# A nanobody against an Acidobacteriota 2Fe-2S ferredoxin-type domain-containing protein

Target sequence: MAAPTTLFRPFTRLVKITILGKEFEVPENNPLLRCFQYLAPEAISYGRFCWNGECQSCRISFDLGDESASRAAISCKLMVQDGMRINGLTSEIRYGLRTLDLPKADE

Starting nanobody, numbered sequentially like the target: QVQLVESGGGLVRTGGSLRLSCAASGSSVIIVLTKWYRQAPGLQREWIATISYDGRTSYASSVEGRFTGSRENEETVYLYLNNLEPEDTAVYYCEVNLDGYFEPYWGQGTQVTVSS

Predicted complex (target, then binder):
């Protein structure tokens, strides 16, 4: 287990998010950065993230559907919601998620 | 530095057409998601269209069938406005996400005025 399970808040189900158009299932009741860690435990665990909102390396933007305006947030403090669509990532997050084979803009 | 520029607005008669453009400039910019909004004087901003990077589009019911969004290339998205009515008079805005940037960008707005 790349990340200790005690780092996760309790969850009983997975929720659906998209990252750059690709769908993933991630733990409910957890900050989004922890959900990224769930998907890519080693790379996110060893990434230079402060996990307390200070460094802002975990910044992303997301929306909640086609009609929703995009909002910037720090993923270590943003609680995941079913249907979140992450459309903007810092270089740090994109690198941390490199094993997920995320599509490029023109694919 | 990234700049986002809307253009193509203007004055047209009822039944006319316009092509709005949303263009990103800067080093190696790629638009991955575009949303179009409009705001008439004294009204709240209204979502009207979304163009996804895979070409999927969606539209508000008020404009569906009359407006068409398309991605021209990596840096430019168009919104074709057809069969315009006076009720379409508004400032039109685009919001984009760019590949490699976490924050969304907004254009300055372009005025569309439809006369009878």
């Amino acid at each position: 287990m790349a990340a200790p399970t005690t780092l996760f808040r309790p969850f009983t189900r997975l929720v659906k998010i998209t990252i750059l158009g690709k769908e993933f299932e991630v733990p409910e009741n957890n900050p989004l950065l922890r959900c990224f860690q769930y998907l890519a435990p080693e790379a996110i665990s060893y990434g230079r993230f402060c996990w307390n909102g200070e460094c802002q390396s975990c910044r992303i933007s997301f929306d909640l559907g086609d009609e929703s305006a995009s909002r910037a947030a720090i993923s270590c403090k943003l609680m995941v919601q079913d249907g979140m669509r992450i459309n903007g990532l810092t270089s740090e997050i994109r690198y941390g998620l490199r094993t997920l084979d995320l599509p490029k803009a023109d694919e | 530095q990234v700049q986002l520029v809307e253009s193509g607005g203007g004055l047209v008669r009822t039944g006319g057409s316009l092509r709005l453009s949303c263009a990103a400039s800067g080093s190696s910019v790629i638009i991955v998601l575009t949303k179009w909004y409009r705001q008439a004087p004294g009204l709240q901003r209204e979502w009207i269209a979304t163009i996804s990077y895979d070409g999927r589009t969606s539209y508000a019911s008020s404009v569906e069938g009359r407006f068409t969004g398309s991605r021209e290339n990596e840096e430019t998205v168009y919104l074709y406005l057809n069969n315009l009515e006076p009720e379409d008079t508004a400032v039109y805005y685009c919001e984009v996400n760019l590949d490699g940037y976490f924050e969304p960008y907004w254009g300055q707005g372009t005025q569309v005025t439809v006369s009878s």

All structures and binding effects here are computed, and would need confirming by experiment.

## The target's 63–70 segment

The first trial is K35->G + T50->S. The binder's K35, in CDR1, forms a salt bridge with target D63 and hydrogen-bonds to the backbone of G65 and S68, while T50, in CDR2, bonds to the backbone of target D66. In this binder, the pair is predicted to reduce binding sharply, and no reliable pose emerges. Glycine can replace none of the lysine's interactions, although the effects of the two substitutions cannot be separated. The starting design remains the template, the best design so far, on which each trial is built.

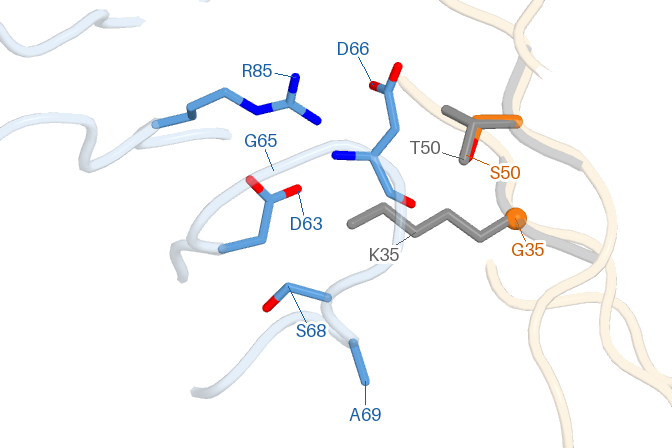
K35->G + T50->S overlaid on the template's pose near target D63, G65, D66 and S68, with old side chains gray, new ones orange and target residues blue. Dashes in these pictures mark polar contacts in a single prediction; the text counts only contacts that most of the models share.

Next is E95->L in CDR3, where the glutamate hydrogen-bonds to the backbone of target S70. The variant's predicted affinity comes out ahead of the template's, and L95 is carried forward. The leucine rests against target A69, and its neighbors gain hydrogen bonds to the target backbone: K35 to D66, and framework Y37 to E67 and A69. Removing a carboxylate beside this acidic loop probably lets it settle more closely against the binder.

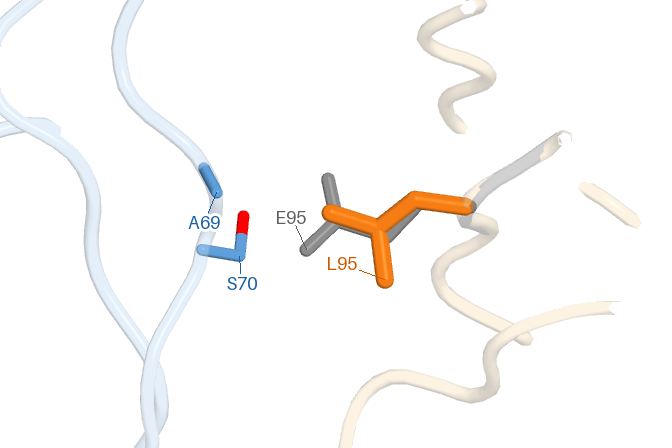
E95->L beside target A69 and S70.

K35->S shortens the lysine that pairs with target D63 and now bonds to the backbone of G65, D66 and S68. The predicted consequence is greatly weakened binding, with no dependable pose. This time position 35 is changed alone. Serine is polar, but it presumably lacks the reach and charge to hold both the aspartate and the loop's carbonyls.

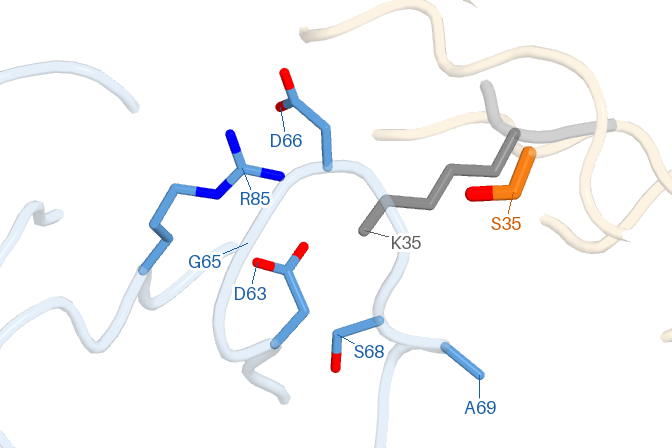
K35->S near target D63, G65, D66 and S68.

The following trial combines S58->R + L95->F. In the template, S58 of CDR2 hydrogen-bonds to target D66, and L95 lies against A69. Modelled binding after these substitutions is weaker. R58 gains a salt bridge with D66 but also sits near the like charge of target R85, and F95 contacts S70 in place of A69. Y37 loses its bonds to the target backbone, and K35 loses the one to G65. Either substitution could be responsible, and the new salt bridge apparently does not make up for the looser grip on the loop.

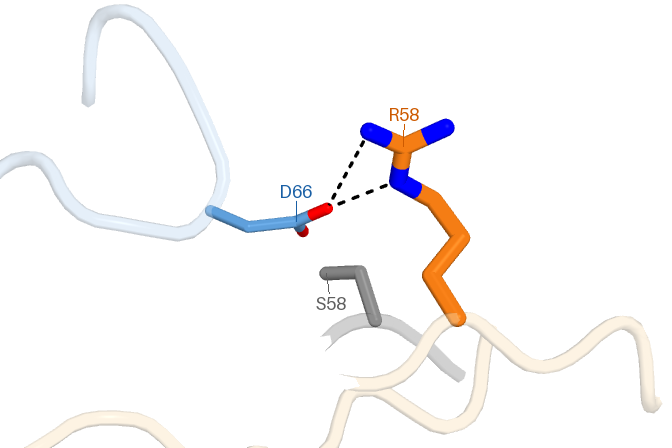
S58->R beside target D66.

## Around target S61, S70 and D63

N97->M replaces a CDR3 asparagine that hydrogen-bonds to target S61, S70 and the backbone of N87. The computed verdict is that it destabilizes binding. The nanobody adopts a different pose, with M97 against target L7 and P41. Methionine cannot reproduce the amide's hydrogen bonds, which probably help fix the binder at its original site.

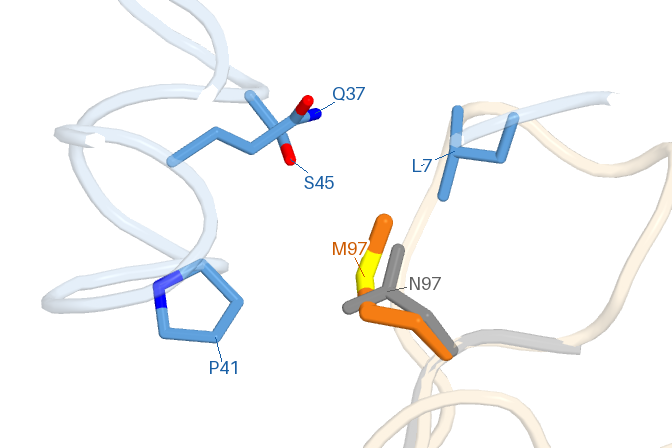
N97->M with the template overlaid on the variant's pose, near target L7, Q37, P41 and S45.

In K35->F + P104->R, the substitutions replace the lysine paired with target D63 and a CDR3 proline lying against target S61 and S70. Together they are predicted to reduce binding severely, and no convincing complex forms. Phenylalanine offers neither charge nor a hydrogen-bond donor. That could be explanation enough, so we learn little about R104.

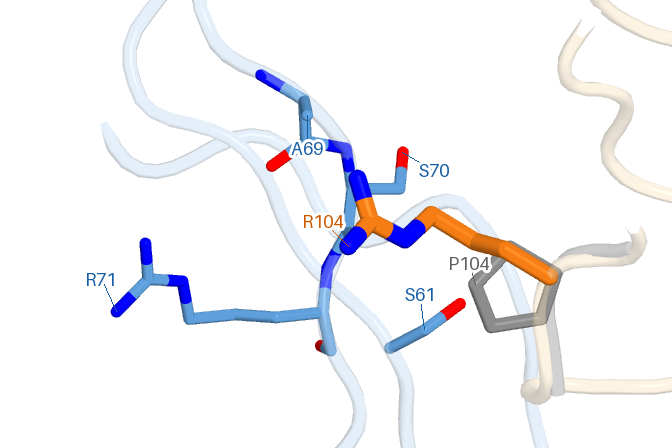
P104->R overlaid on the template's pose near target S61, A69, S70 and R71.

K35->G + R56->S removes two positive charges from the binder: K35 pairs with target D63, and R56, in CDR2, with target D66. The variant's computed affinity falls far behind the template's, and its pose is unresolved. Both salt bridges to the acidic loop become impossible. Since changing K35 alone has a similar effect, the contribution of R56 stays unknown.

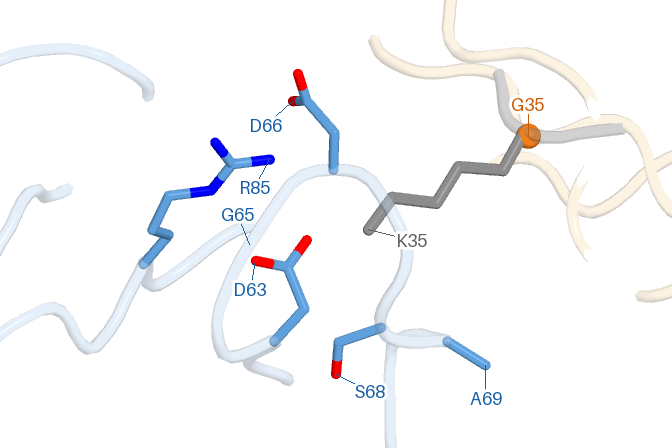
K35->G overlaid on the template's pose near target D63, G65, D66 and S68.

L95->D puts an acid where the leucine contacts target A69. The expected consequence is weakened binding. D95 only grazes target S70, and the backbone bonds that arrived with leucine, from K35 and Y37, disappear. Aspartate thus resembles the original glutamate, which suggests that a carboxylate here seats the loop less well than a moderately sized hydrophobic group.

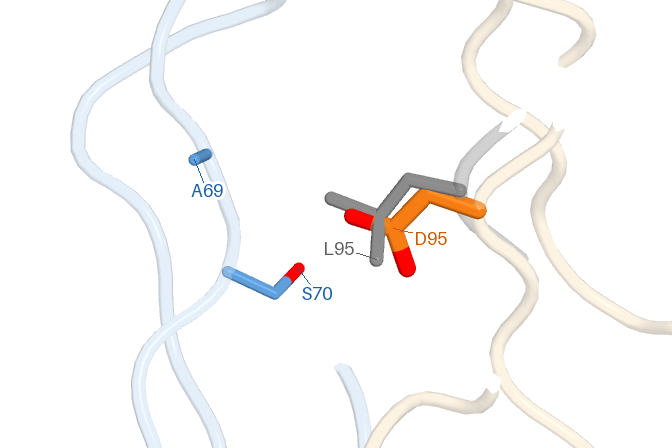
L95->D beside target A69 and S70.

## CDR3 and its neighbors

G100->F adds a ring to CDR3, where the glycine only brushes target L89. Predicted binding afterward is about the same, and the template keeps its glycine. F100 lies against target R94, in a helix. There is evidently room for a large side chain, but this contact at the edge of the site seems to add little.

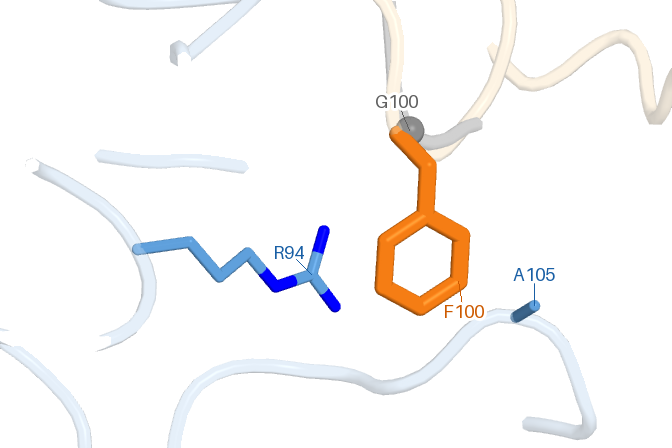
G100->F near target R94 and A105.

R56->G + N97->R alters the binder's salt bridge to target D66 along with its hydrogen bonds to S61, S70 and N87. The pair is computed to be strongly destabilizing for binding, with no trustworthy pose. Arginine can donate hydrogen bonds but is probably too long for the asparagine's place between the serines. The loss of R56 may contribute too.

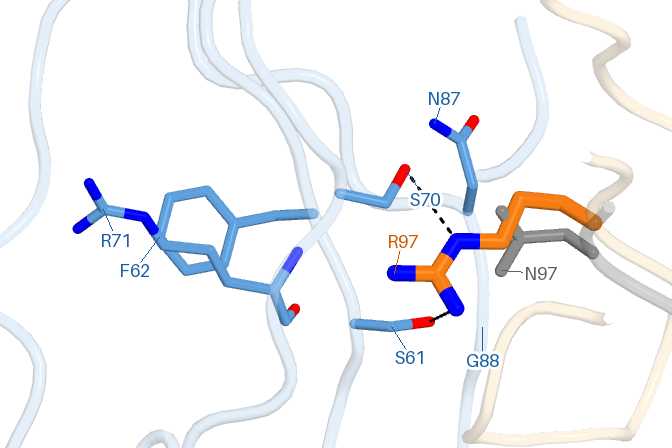
N97->R near target S61, S70 and N87.

K35->R + G100->L keeps a positive charge opposite target D63 and enlarges the glycine near target L89. In this binder, the combination is predicted to cut binding drastically, leaving no settled pose. Position 100 tolerates phenylalanine, so suspicion falls on R35, though it is not tested alone. A broad, flat guanidinium may not fit among the carbonyls that surround the lysine's compact tip.

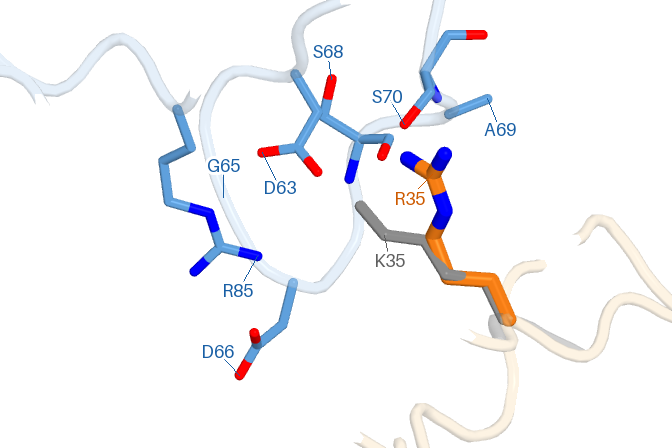
K35->R overlaid on the template's pose near target D63, G65, D66 and S68.

F102->D replaces a CDR3 ring that covers target R59, I60, A72, L89 and T90, while its backbone bonds to S61. The variant's predicted affinity comes out roughly even, and F102 stays. D102 gives up I60 and A72 but keeps backbone bonding to S61, and both it and the binder's E103 form salt bridges with target R59. Charge pairing plausibly compensates for the lost packing.

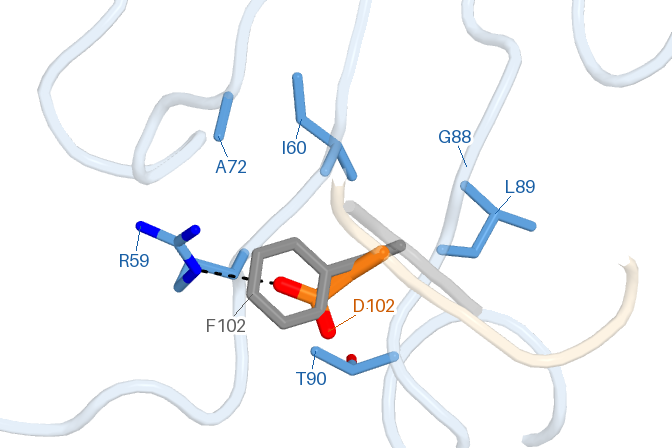
F102->D among target R59, I60, A72, L89 and T90.

N97->I + D99->E changes the asparagine bonded to target S61 and S70, and lengthens a CDR3 aspartate that touches target A105. The modelled consequence is much weaker binding, without a credible pose. Isoleucine brings a branched, nonpolar group to a spot lined by hydroxyls. It is the likelier cause, but E99 cannot be cleared.

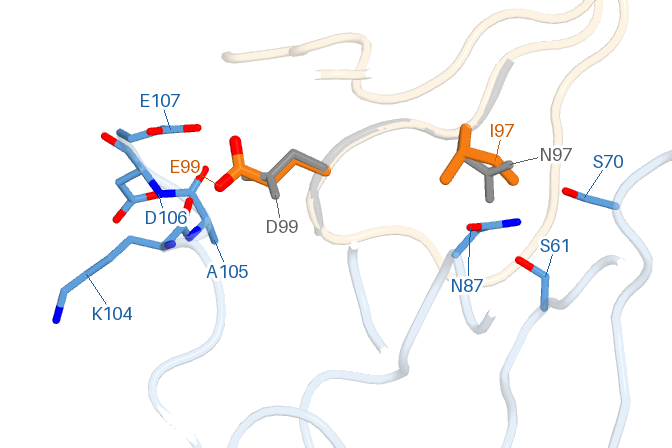
N97->I + D99->E overlaid on the template's pose near target S61, S70, N87 and A105.

N97->A trims the same asparagine to a methyl group, removing the amide that links target S61, S70 and N87. Binding after this substitution is predicted to be far weaker, and the nanobody finds no consistent placement. Alanine is too small to crowd anything, so the missing hydrogen bonds are the best explanation, and one that also fits the other substitutions here.

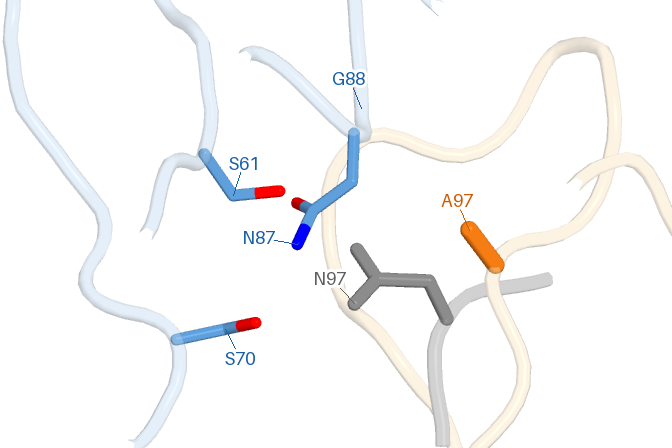
N97->A near target S61, S70 and N87.

K35->Y + L95->D replaces the binder residues that face target D63 and A69. The predicted verdict is heavily destabilizing, and no pose can be assigned with confidence. D95 alone is less damaging, which points to a further cost from Y35. A phenolic hydroxyl seems a poor stand-in for the lysine's charged amine.

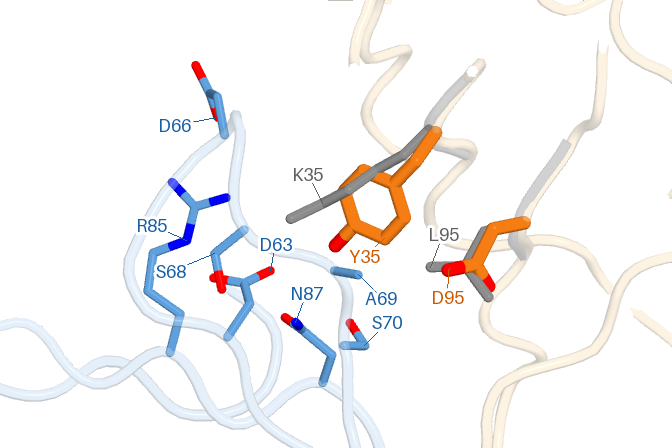
K35->Y + L95->D overlaid on the template's pose near target D63, D66, S68, A69 and S70.

## The target's 87–90 stretch and C-terminal tail

Y53->I + F102->W changes two aromatic residues. Y53, in CDR2, contacts target L20 and N87 and bonds to the N87 backbone, while F102 covers the patch around target R59 and L89. In this binder, the pair is predicted to boost binding, and both substitutions enter the template. I53 keeps the L20 and N87 contacts without the hydrogen bond, and N97 also loses its bond to the N87 backbone. W102 covers the same residues as phenylalanine and bonds backbone to backbone with S61. Nearby, L95 reaches target S70 and framework W106 reaches A69. The larger indole may fill its patch better, but neither substitution is tested alone.

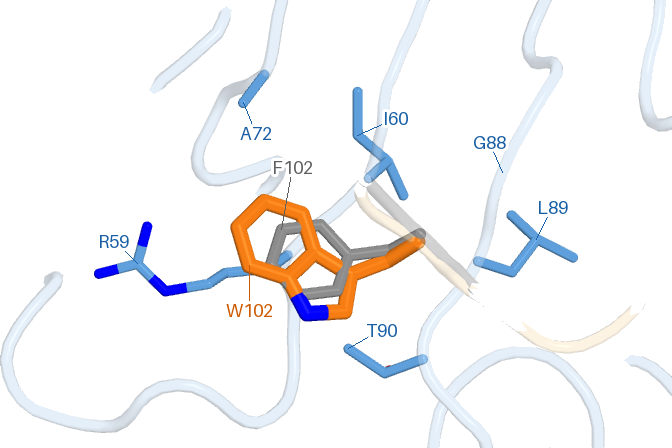
F102->W among target R59, I60, A72, L89 and T90.

In L33->S + D99->R, the old CDR1 leucine rests on target N87 and the aspartate on target A105. The computed affinity of this variant comes out behind the template's. R99 keeps the A105 contact and adds a bond to the backbone of target D106, but S33 makes no lasting contact, and W106 leaves target A69. Lost packing near the center may outweigh a bond to the tail, although the two effects are not isolated.

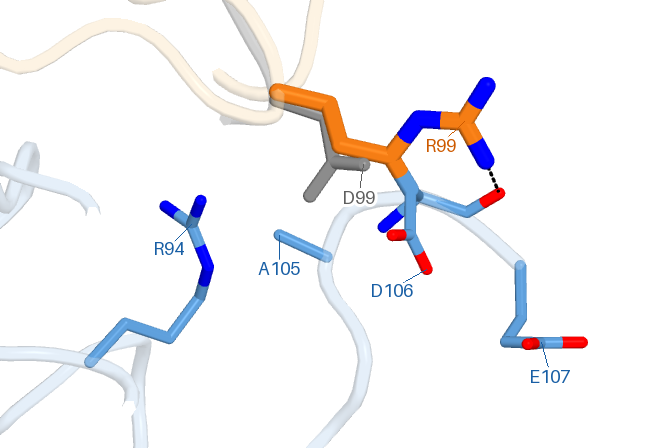
D99->R near target R94, A105 and D106.

I30->F + L95->E enlarges a CDR1 residue touching target A105 and restores glutamate where leucine contacts target A69 and S70. The predicted consequence is roughly preserved binding, and the template is retained. F30 only skims target K104, while the binder's V32 gains contacts with target L20 and N87. E95 bonds to the S70 backbone again, and the backbone bonds from K35 and Y37 that came with leucine are lost. The contacts do not clearly explain the tie: the V32 packing may compensate, or L95 may matter less in this template.

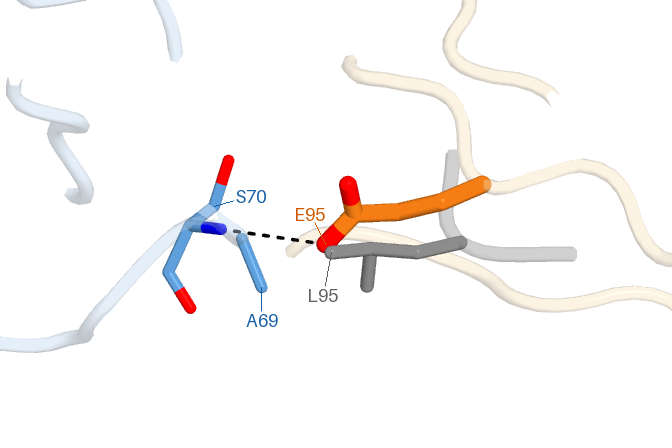
L95->E beside target A69 and S70.

## What the target wants from a binder

The best design overall carries Y53->I + E95->L + F102->W. It is predicted to bind far better than the starting nanobody, with moderate confidence in the modelled interface.

Final sequence: QVQLVESGGGLVRTGGSLRLSCAASGSSVIIVLTKWYRQAPGLQREWIATISIDGRTSYASSVEGRFTGSRENEETVYLYLNNLEPEDTAVYYCLVNLDGYWEPYWGQGTQVTVSS

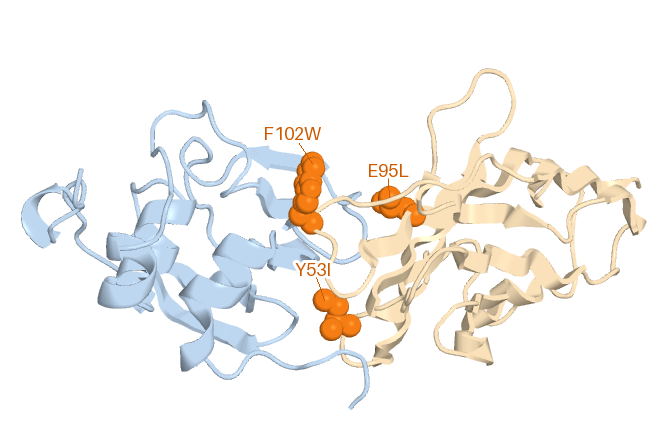
The final complex, with the target pale blue, the binder pale orange and the side chains that differ from the start as orange spheres.

Above all, the predictions favor keeping two polar anchors on the binder. Position 35 wants lysine, to pair with target D63 and bond to the backbone of G65, D66 and S68. Position 97 wants asparagine, to bridge target S61 and S70. Every variant that replaces either is predicted to bind less well, whether the new side chain is small, hydrophobic or basic.

Around these anchors, the binder's Y37, W47, T50 and S58 hold the target's 66–69 loop. Leucine at 95, against target A69, is favored over an acid, although glutamate breaks even alongside F30 in the final background. At 102, the predictions favor tryptophan over the target's R59, I60, A72, L89 and T90 patch, together with isoleucine at 53 against L20 and N87. An aspartate at 102 that pairs with R59 does about as well as phenylalanine. L33, on target N87, is probably worth keeping.

New contacts with target R94 or the C-terminal tail bring no predicted gain in these variants, and neither does the added salt bridge to D66. The models argue against pursuing such contacts at the expense of the hydrogen bonds to the target's 61–70 stretch.